# Interface mutations in a minibinder against a DUF7674 protein

The target was the DUF7674 domain-containing protein from Chryseobacterium.

Target sequence: MNHTEAVAEIIKVIPETKEEFQESYKTKSPYMVINVFTRQIKKLIRDNDQKILLKSIRKMNQLYNKGDQALKNAIENIFIYSLDSFTFSSEPAYKKMIFDKMSLSLQNNYLHQVYKSGI

Starting binder sequence: SLEEVERRVRRVWREKGLPKEAVDEAISLVEELSAKGVSLDEIEDYAIVILAAAADGDDPREIRELVRRSVRQ

Computed backbone of the complex, before any changes:
């Protein structure tokens, strides 16, 4: 699955992204595509929209599992890398809910990044 | 704050061993978007995009141009 195919998958979960992806610059790169999706997930966390949030996490798992190397790298370096930043003010139970919904592969990547950073 | 965003960008540079050019591009974008009134949350997200591209060996200047066009008013 390349980043162009990922756009269609993201729109299935968050139809509002269709308008944002109509701007061609947002679909030119896997990093821009995953940035759009990650920003929407941050919005769902702020809005406490747990139903769509959990569906979005499941979709992110699928993108990571089926994605080509560029899409996997974008998910790791954007979504996983920034996860602490956009959940730092959330209650521990809410953070755990998000982490637990992630696939084992994404959970392992997150834990590896935390151990390496030491921060 | 803008200072906190720039501090986090420099932290990414140290952790991933990225070229100074990529960090300079990310910081320059942060300052440019701040001057245009873009929210700090959105600014940090775009800075991370540039750094992620650099970590994958892509040209951060090319990604910065895509970001700049995306937030053009």
């Amino acid at each position: 699955m390349n980043h162009t195919e990922a756009v269609a998958e993201i729109i299935k979960v968050i139809p509002e992204t269709k308008e944002e992806f109509q701007e061609s610059y947002k679909t030119k790169s896997p990093y821009m595509v995953i940035n759009v999706f990650t920003r929407q997930i941050k919005k769902l966390i702020r809005d406490n929209d747990q139903k769509i949030l959990l569906k979005s996490i499941r979709k992110m798992n699928q993108l990571y599992n089926k994605g080509d190397q560029a899409l996997k790298n974008a998910i790791e370096n954007i979504f996983i890398y920034s996860l602490d930043s956009f959940t730092f003010s959330s209650e521990p139970a809410y953070k755990k809910m998000i982490f637990d919904k992630m696939s084992l592969s994404l959970q392992n990547n997150y834990l590896h990044q935390v151990y390496k950073s030491g921060i | 704050s803008l200072e906190e965003v720039e501090r986090r960008v420099r932290r990414v540079w140290r952790e991933k061993g990225l070229p100074k050019e990529a960090v300079d591009e990310a910081i320059s974008l942060v300052e440019e978007l701040s001057a245009k009134g873009v929210s700090l949350d959105e600014i940090e997200d775009y800075a991370i995009v540039i750094l992620a591209a650099a970590a994958d060996g892509d040209d951060p200047r090319e990604i910065r141009e895509l970001v700049r066009r995306s937030v053009r008013q």

All structures and effects on binding described here were computed, not measured.

## Binder helices 1, 3 and 4

The first candidate carried R69P, replacing a helix 4 arginine that rested against target Y25. The model suggested that this left affinity lower than in the starting design. The complex could not be placed reliably. Proline lacks a backbone amide hydrogen and may have disrupted the helix.

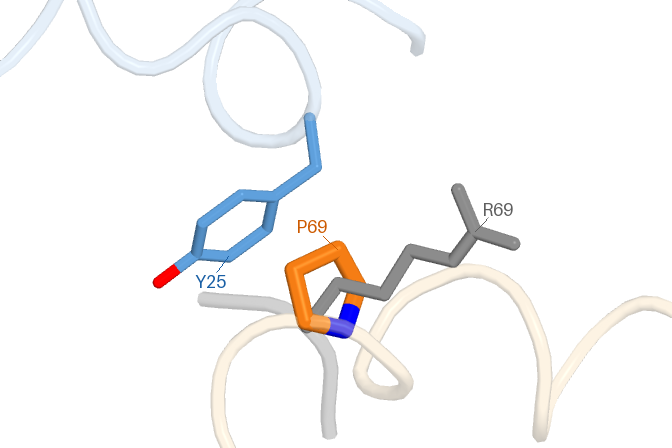
Binder mutation R69P near target Y25, with the old side chain in gray, the new one in orange and target residues in blue. Dashes in these pictures mark polar contacts in a single prediction; a bond that most other predictions lack is treated as absent in the text.

E44Y and A53G were combined in helix 3, where E44 had no persistent target contact and A53 lay against target Y31. Predicted binding deteriorated. No dependable binding geometry emerged. Glycine may have loosened the helix, but its effect was not separated from that of the new tyrosine.

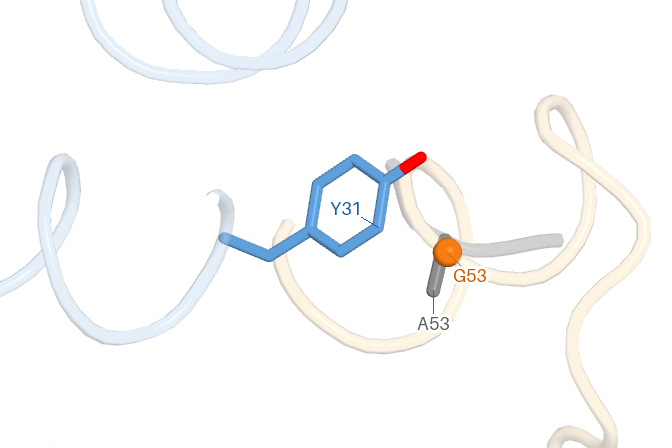
Binder mutation A53G beside target Y31.

D45W replaced a helix 3 aspartate that lay along target R39 and formed salt bridges with R39 and K42. With this mutation, the binder was expected to bind far worse. Its placement was uncertain, but a bulky, neutral ring was presumably a poor partner for these positive charges.

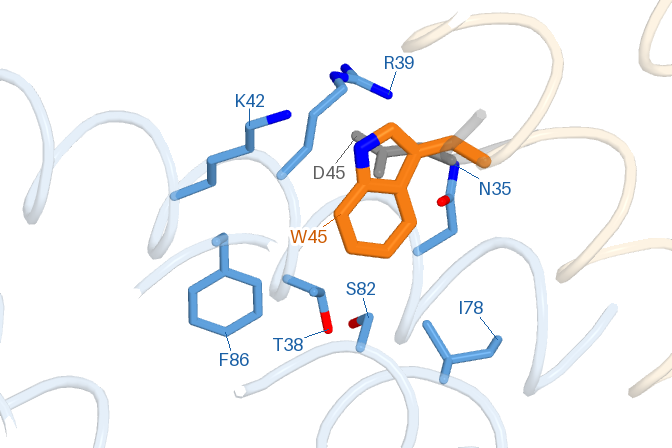
Binder mutation D45W among target residues including N35, R39, K42 and I78.

E15F and L66R altered a helix 1 glutamate touching target S117 and a helix 4 leucine touching target K28. The pair was predicted to leave the binder attached far less tightly. With no trustworthy model of the complex, contacts could not explain the loss, and the starting design remained the incumbent.

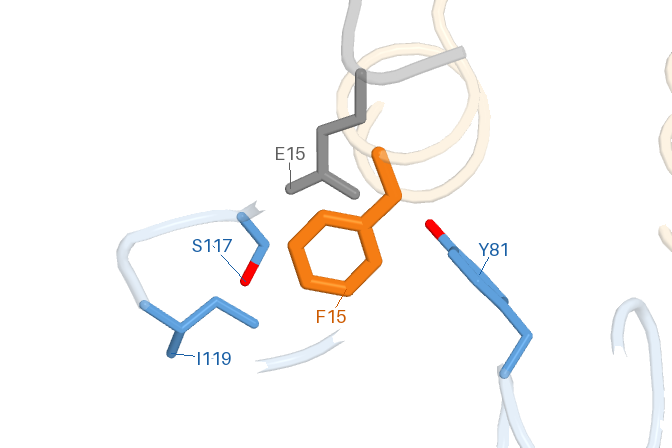
Binder mutation E15F with target Y81, S117 and I119.

## The target surface around Y81, N77 and Y31

V12Y replaced a helix 1 valine in contact with target Y81. The change increased predicted affinity, and this candidate became the incumbent. The tyrosine still met target Y81 and added a hydrogen bond to the backbone of target N77, probably through its longer reach and hydroxyl group. This apparently outweighed losing the contact of binder I48 with target I78 and the hydrogen bond from binder D58 to target Y31.

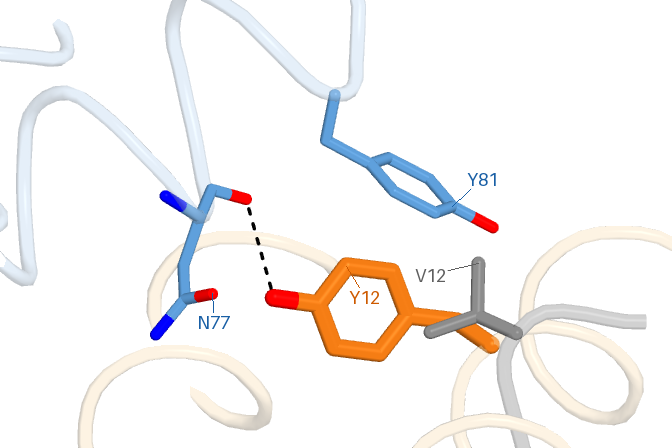
Binder mutation V12Y with target N77 and Y81.

D56G and R69L were introduced together. In helix 3, D56 had touched and hydrogen-bonded to target Y31 and N73, while binder R69 met target Y25. The model suggested much higher affinity, and both mutations were carried forward with V12Y. G56 only grazed its former partners, whereas L69 kept the contact with target Y25. Leucine may have suited the aromatic ring better, or removing the aspartate may have avoided the cost of partly burying a charge; neither mutation was tested alone.

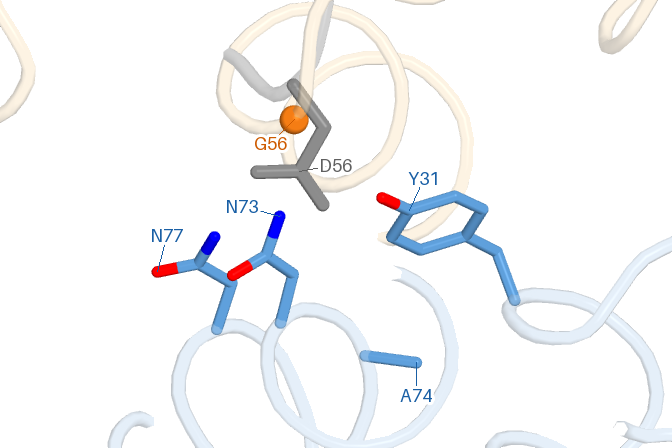
Binder mutation D56G with target Y31, N73, A74 and N77.

E15R reversed the charge of a glutamate that, in the new incumbent, hydrogen-bonded to target Y81. Modelled binding deteriorated sharply. The arginine instead touched and hydrogen-bonded to target S117, while binder I48 gained contact with target I78 and Y81, and binder L66 with target M32. The original bond or the negative charge seemed to matter more than these additions.

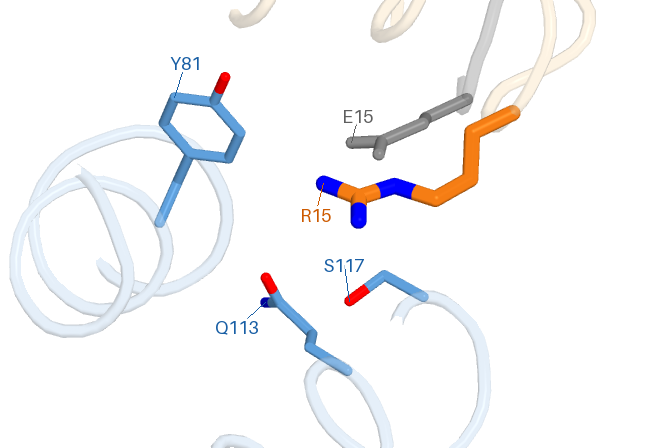
Binder mutation E15R with target Y81, Q113 and S117.

Y12L and Y46F changed the tyrosine engaging target N77 and Y81 and a helix 3 tyrosine lying against target M32. With both in place, much worse binding was expected. L12 retained only the Y81 contact, and F46 merely brushed target N35. Binder D41 also lost its salt bridges to target R39 and K42, and binder E42 its contact with R39. Either missing hydroxyl, or the lost ring at position 12, could have contributed.

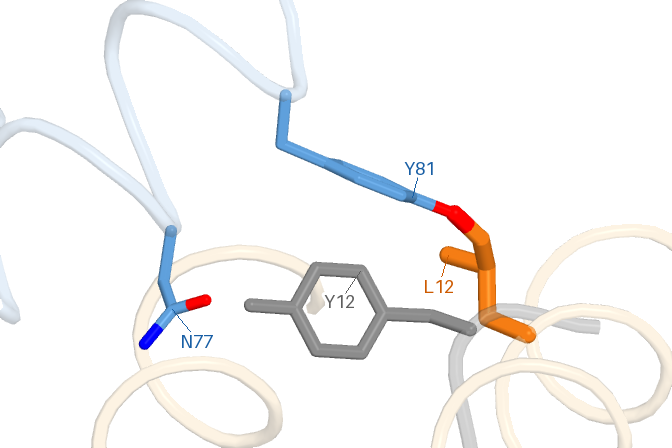
Binder mutation Y12L with target N77 and Y81.

## The target's basic patch and the binder's C terminus

D41E lengthened the helix 3 aspartate that bridged target R39 and K42. By the prediction, it left the binder holding the target less tightly. The glutamate paired with target R46 instead, suggesting that the position of the charge mattered as well as its sign.

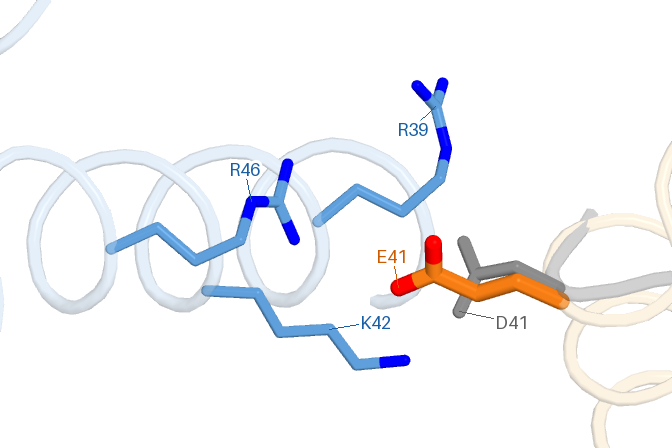
Binder mutation D41E with target R39, K42 and R46.

Q73N shortened the binder's terminal residue, which had no stable target contact. The change left computed affinity about the same, and the incumbent was retained. The asparagine only skimmed target E23, consistent with a peripheral position.

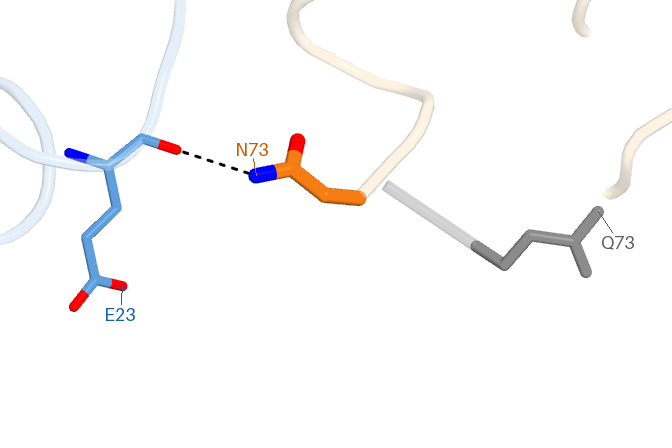
Binder mutation Q73N near target E23, with the old binder superimposed on the new pose.

V30A, at a helix 2 position without lasting target contact, was combined with D41E at the aspartate facing target R39 and K42. The model indicated far lower affinity. E41 again turned to target R46. Binder Y12 and E15 lost their hydrogen bonds and E42 its contact, although W13 and I48 gained contacts. Because D41E alone had cost less, V30A probably added to the loss, perhaps by disturbing packing within the binder.

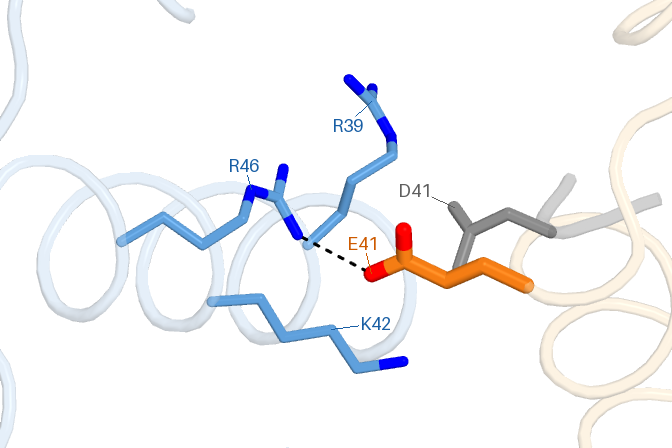
Binder mutation D41E, made alongside V30A, with target R39, K42 and R46.

D41K and L69V reversed that same aspartate's charge and shortened the leucine against target Y25. Predicted binding weakened greatly. V69 still reached Y25, but K41 found no steady partner, and the losses elsewhere included the salt bridge from binder D45 to target R39. Repulsion from the basic patch was a plausible cause, although valine's weaker preference for helices could also have contributed.

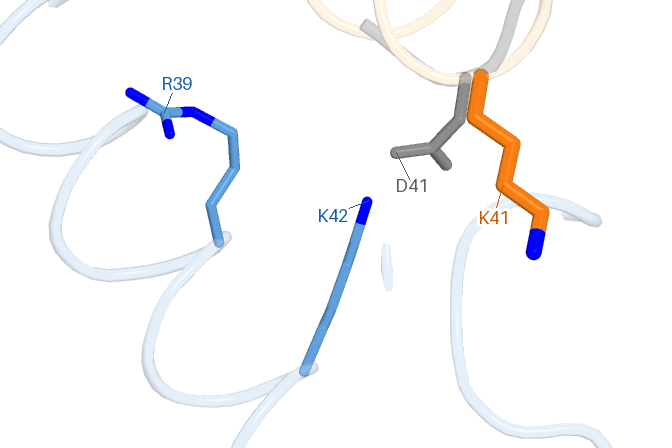
Binder mutation D41K with target R39 and K42.

## Contacts around target N77, Y31 and M32

K16F replaced a helix 1 lysine hydrogen-bonded to target N77. Once it was made, the binder was expected to bind far worse. The phenylalanine settled against target Y81, and binder Y12 lost its bond to the target N77 backbone. Aromatic contact apparently could not replace the polar bonds to N77.

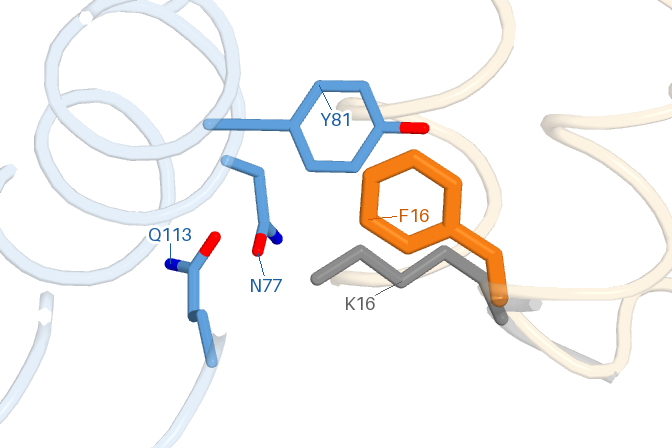
Binder mutation K16F with target N77, Y81 and Q113.

A53F enlarged the helix 3 alanine that sat against target Y31. In the model, this left the binder bound much less tightly. No reliable arrangement of the complex was found, possibly because the space beside Y31 could accept a methyl group but not a ring.

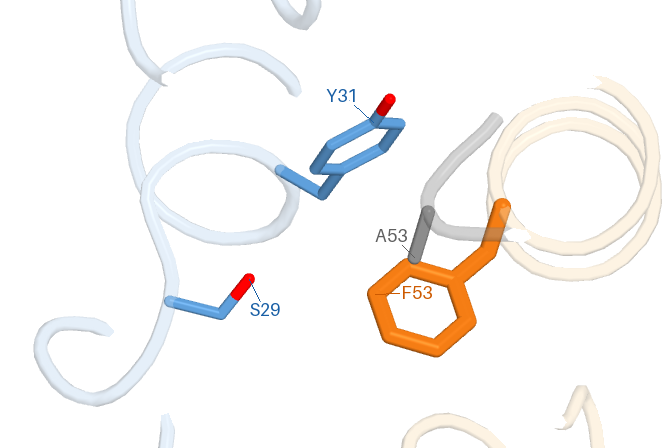
Binder mutation A53F with target S29 and Y31.

Y12R and D45A replaced the tyrosine engaging target N77 and Y81 and an aspartate paired with target R39 and K42. Together they greatly decreased predicted affinity. R12 touched target Y81 without bonding to N77, and A45 made only marginal contact with target N35. Binder E15, D41 and E42 also lost interactions, while I48 and D58 gained some. Weakened polar anchoring at either mutated site could have explained the result.

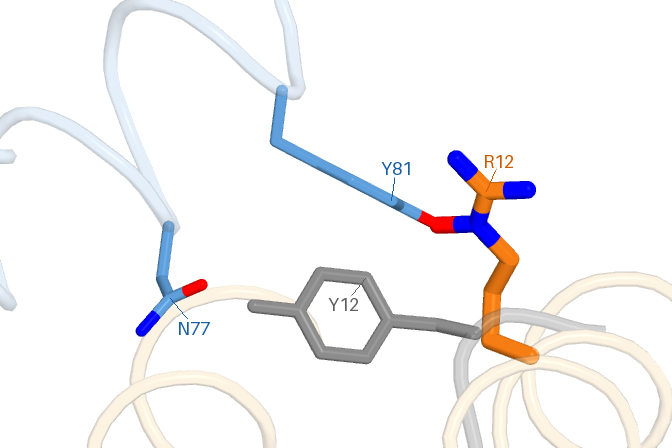
Binder mutation Y12R with target N77 and Y81.

Y46S removed the helix 3 ring lying against target M32. The model suggested that affinity fell far below the incumbent's. The serine made no sustained contact, and binder D41 lost its salt bridges, as it had in the candidate containing Y46F. The tyrosine may therefore have helped position helix 3 against the basic patch.

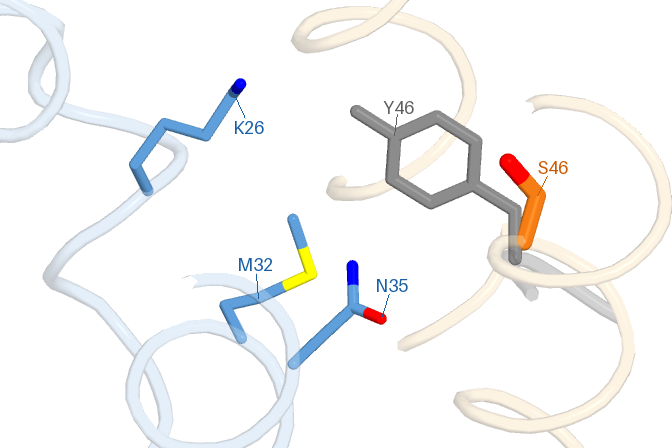
Binder mutation Y46S with target K26, M32 and N35.

D58I replaced a loop aspartate that only lightly contacted target Y31. Computed binding deteriorated. The isoleucine was similarly peripheral, while binder I48 gained contact with target I78 and Y81 and binder E15 lost its hydrogen bond to Y81. The local contacts did not explain the decline.

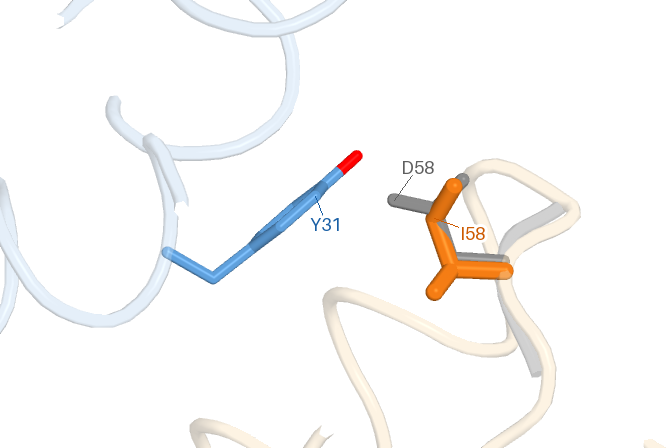
Binder mutation D58I near target Y31.

## The interface as a whole

The best design carried V12Y, D56G and R69L. It had a confidently modelled interface and was predicted to bind far better than the starting binder.

Final binder sequence: SLEEVERRVRRYWREKGLPKEAVDEAISLVEELSAKGVSLDEIEDYAIVILAAAAGGDDPREIRELVRLSVRQ

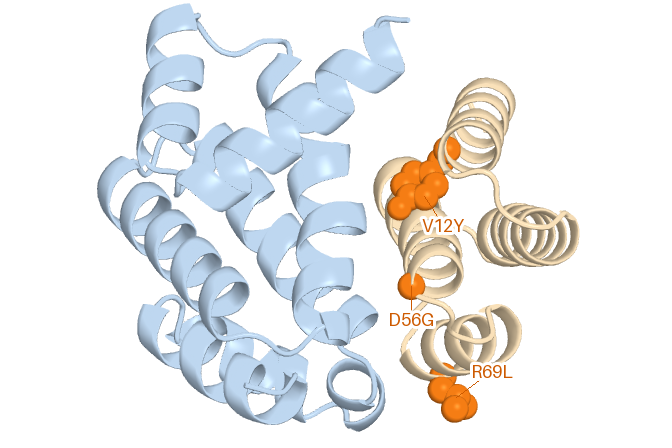
The final complex, with the target in pale blue, the binder in pale orange and side chains differing from the start as orange spheres.

The predictions favored aspartates at binder positions 41 and 45, opposite target R39 and K42, and tyrosine at 46 against target M32. In helix 1 they favored hydrogen-bonding side chains: Y12, lying against target Y81 and reaching the N77 backbone, E15 bonded to target Y81, and K16 bonded to target N77. Target Y31 was covered by the compact nonpolar binder residues V49, A52 and A53. Glycine at binder position 56 and leucine at 69, the latter against target Y25, were favored as a pair.

The predictions disfavored lengthening or removing the aspartates at the basic patch, trading helix 1 hydrogen bonds for nonpolar contact, and giving the binder a bulky residue at 53, a small one at 46, isoleucine at 58 or proline at 69. They generally favored preserving the polar anchors over gaining packing elsewhere, since new contacts from binder I48 repeatedly accompanied weaker predicted binding.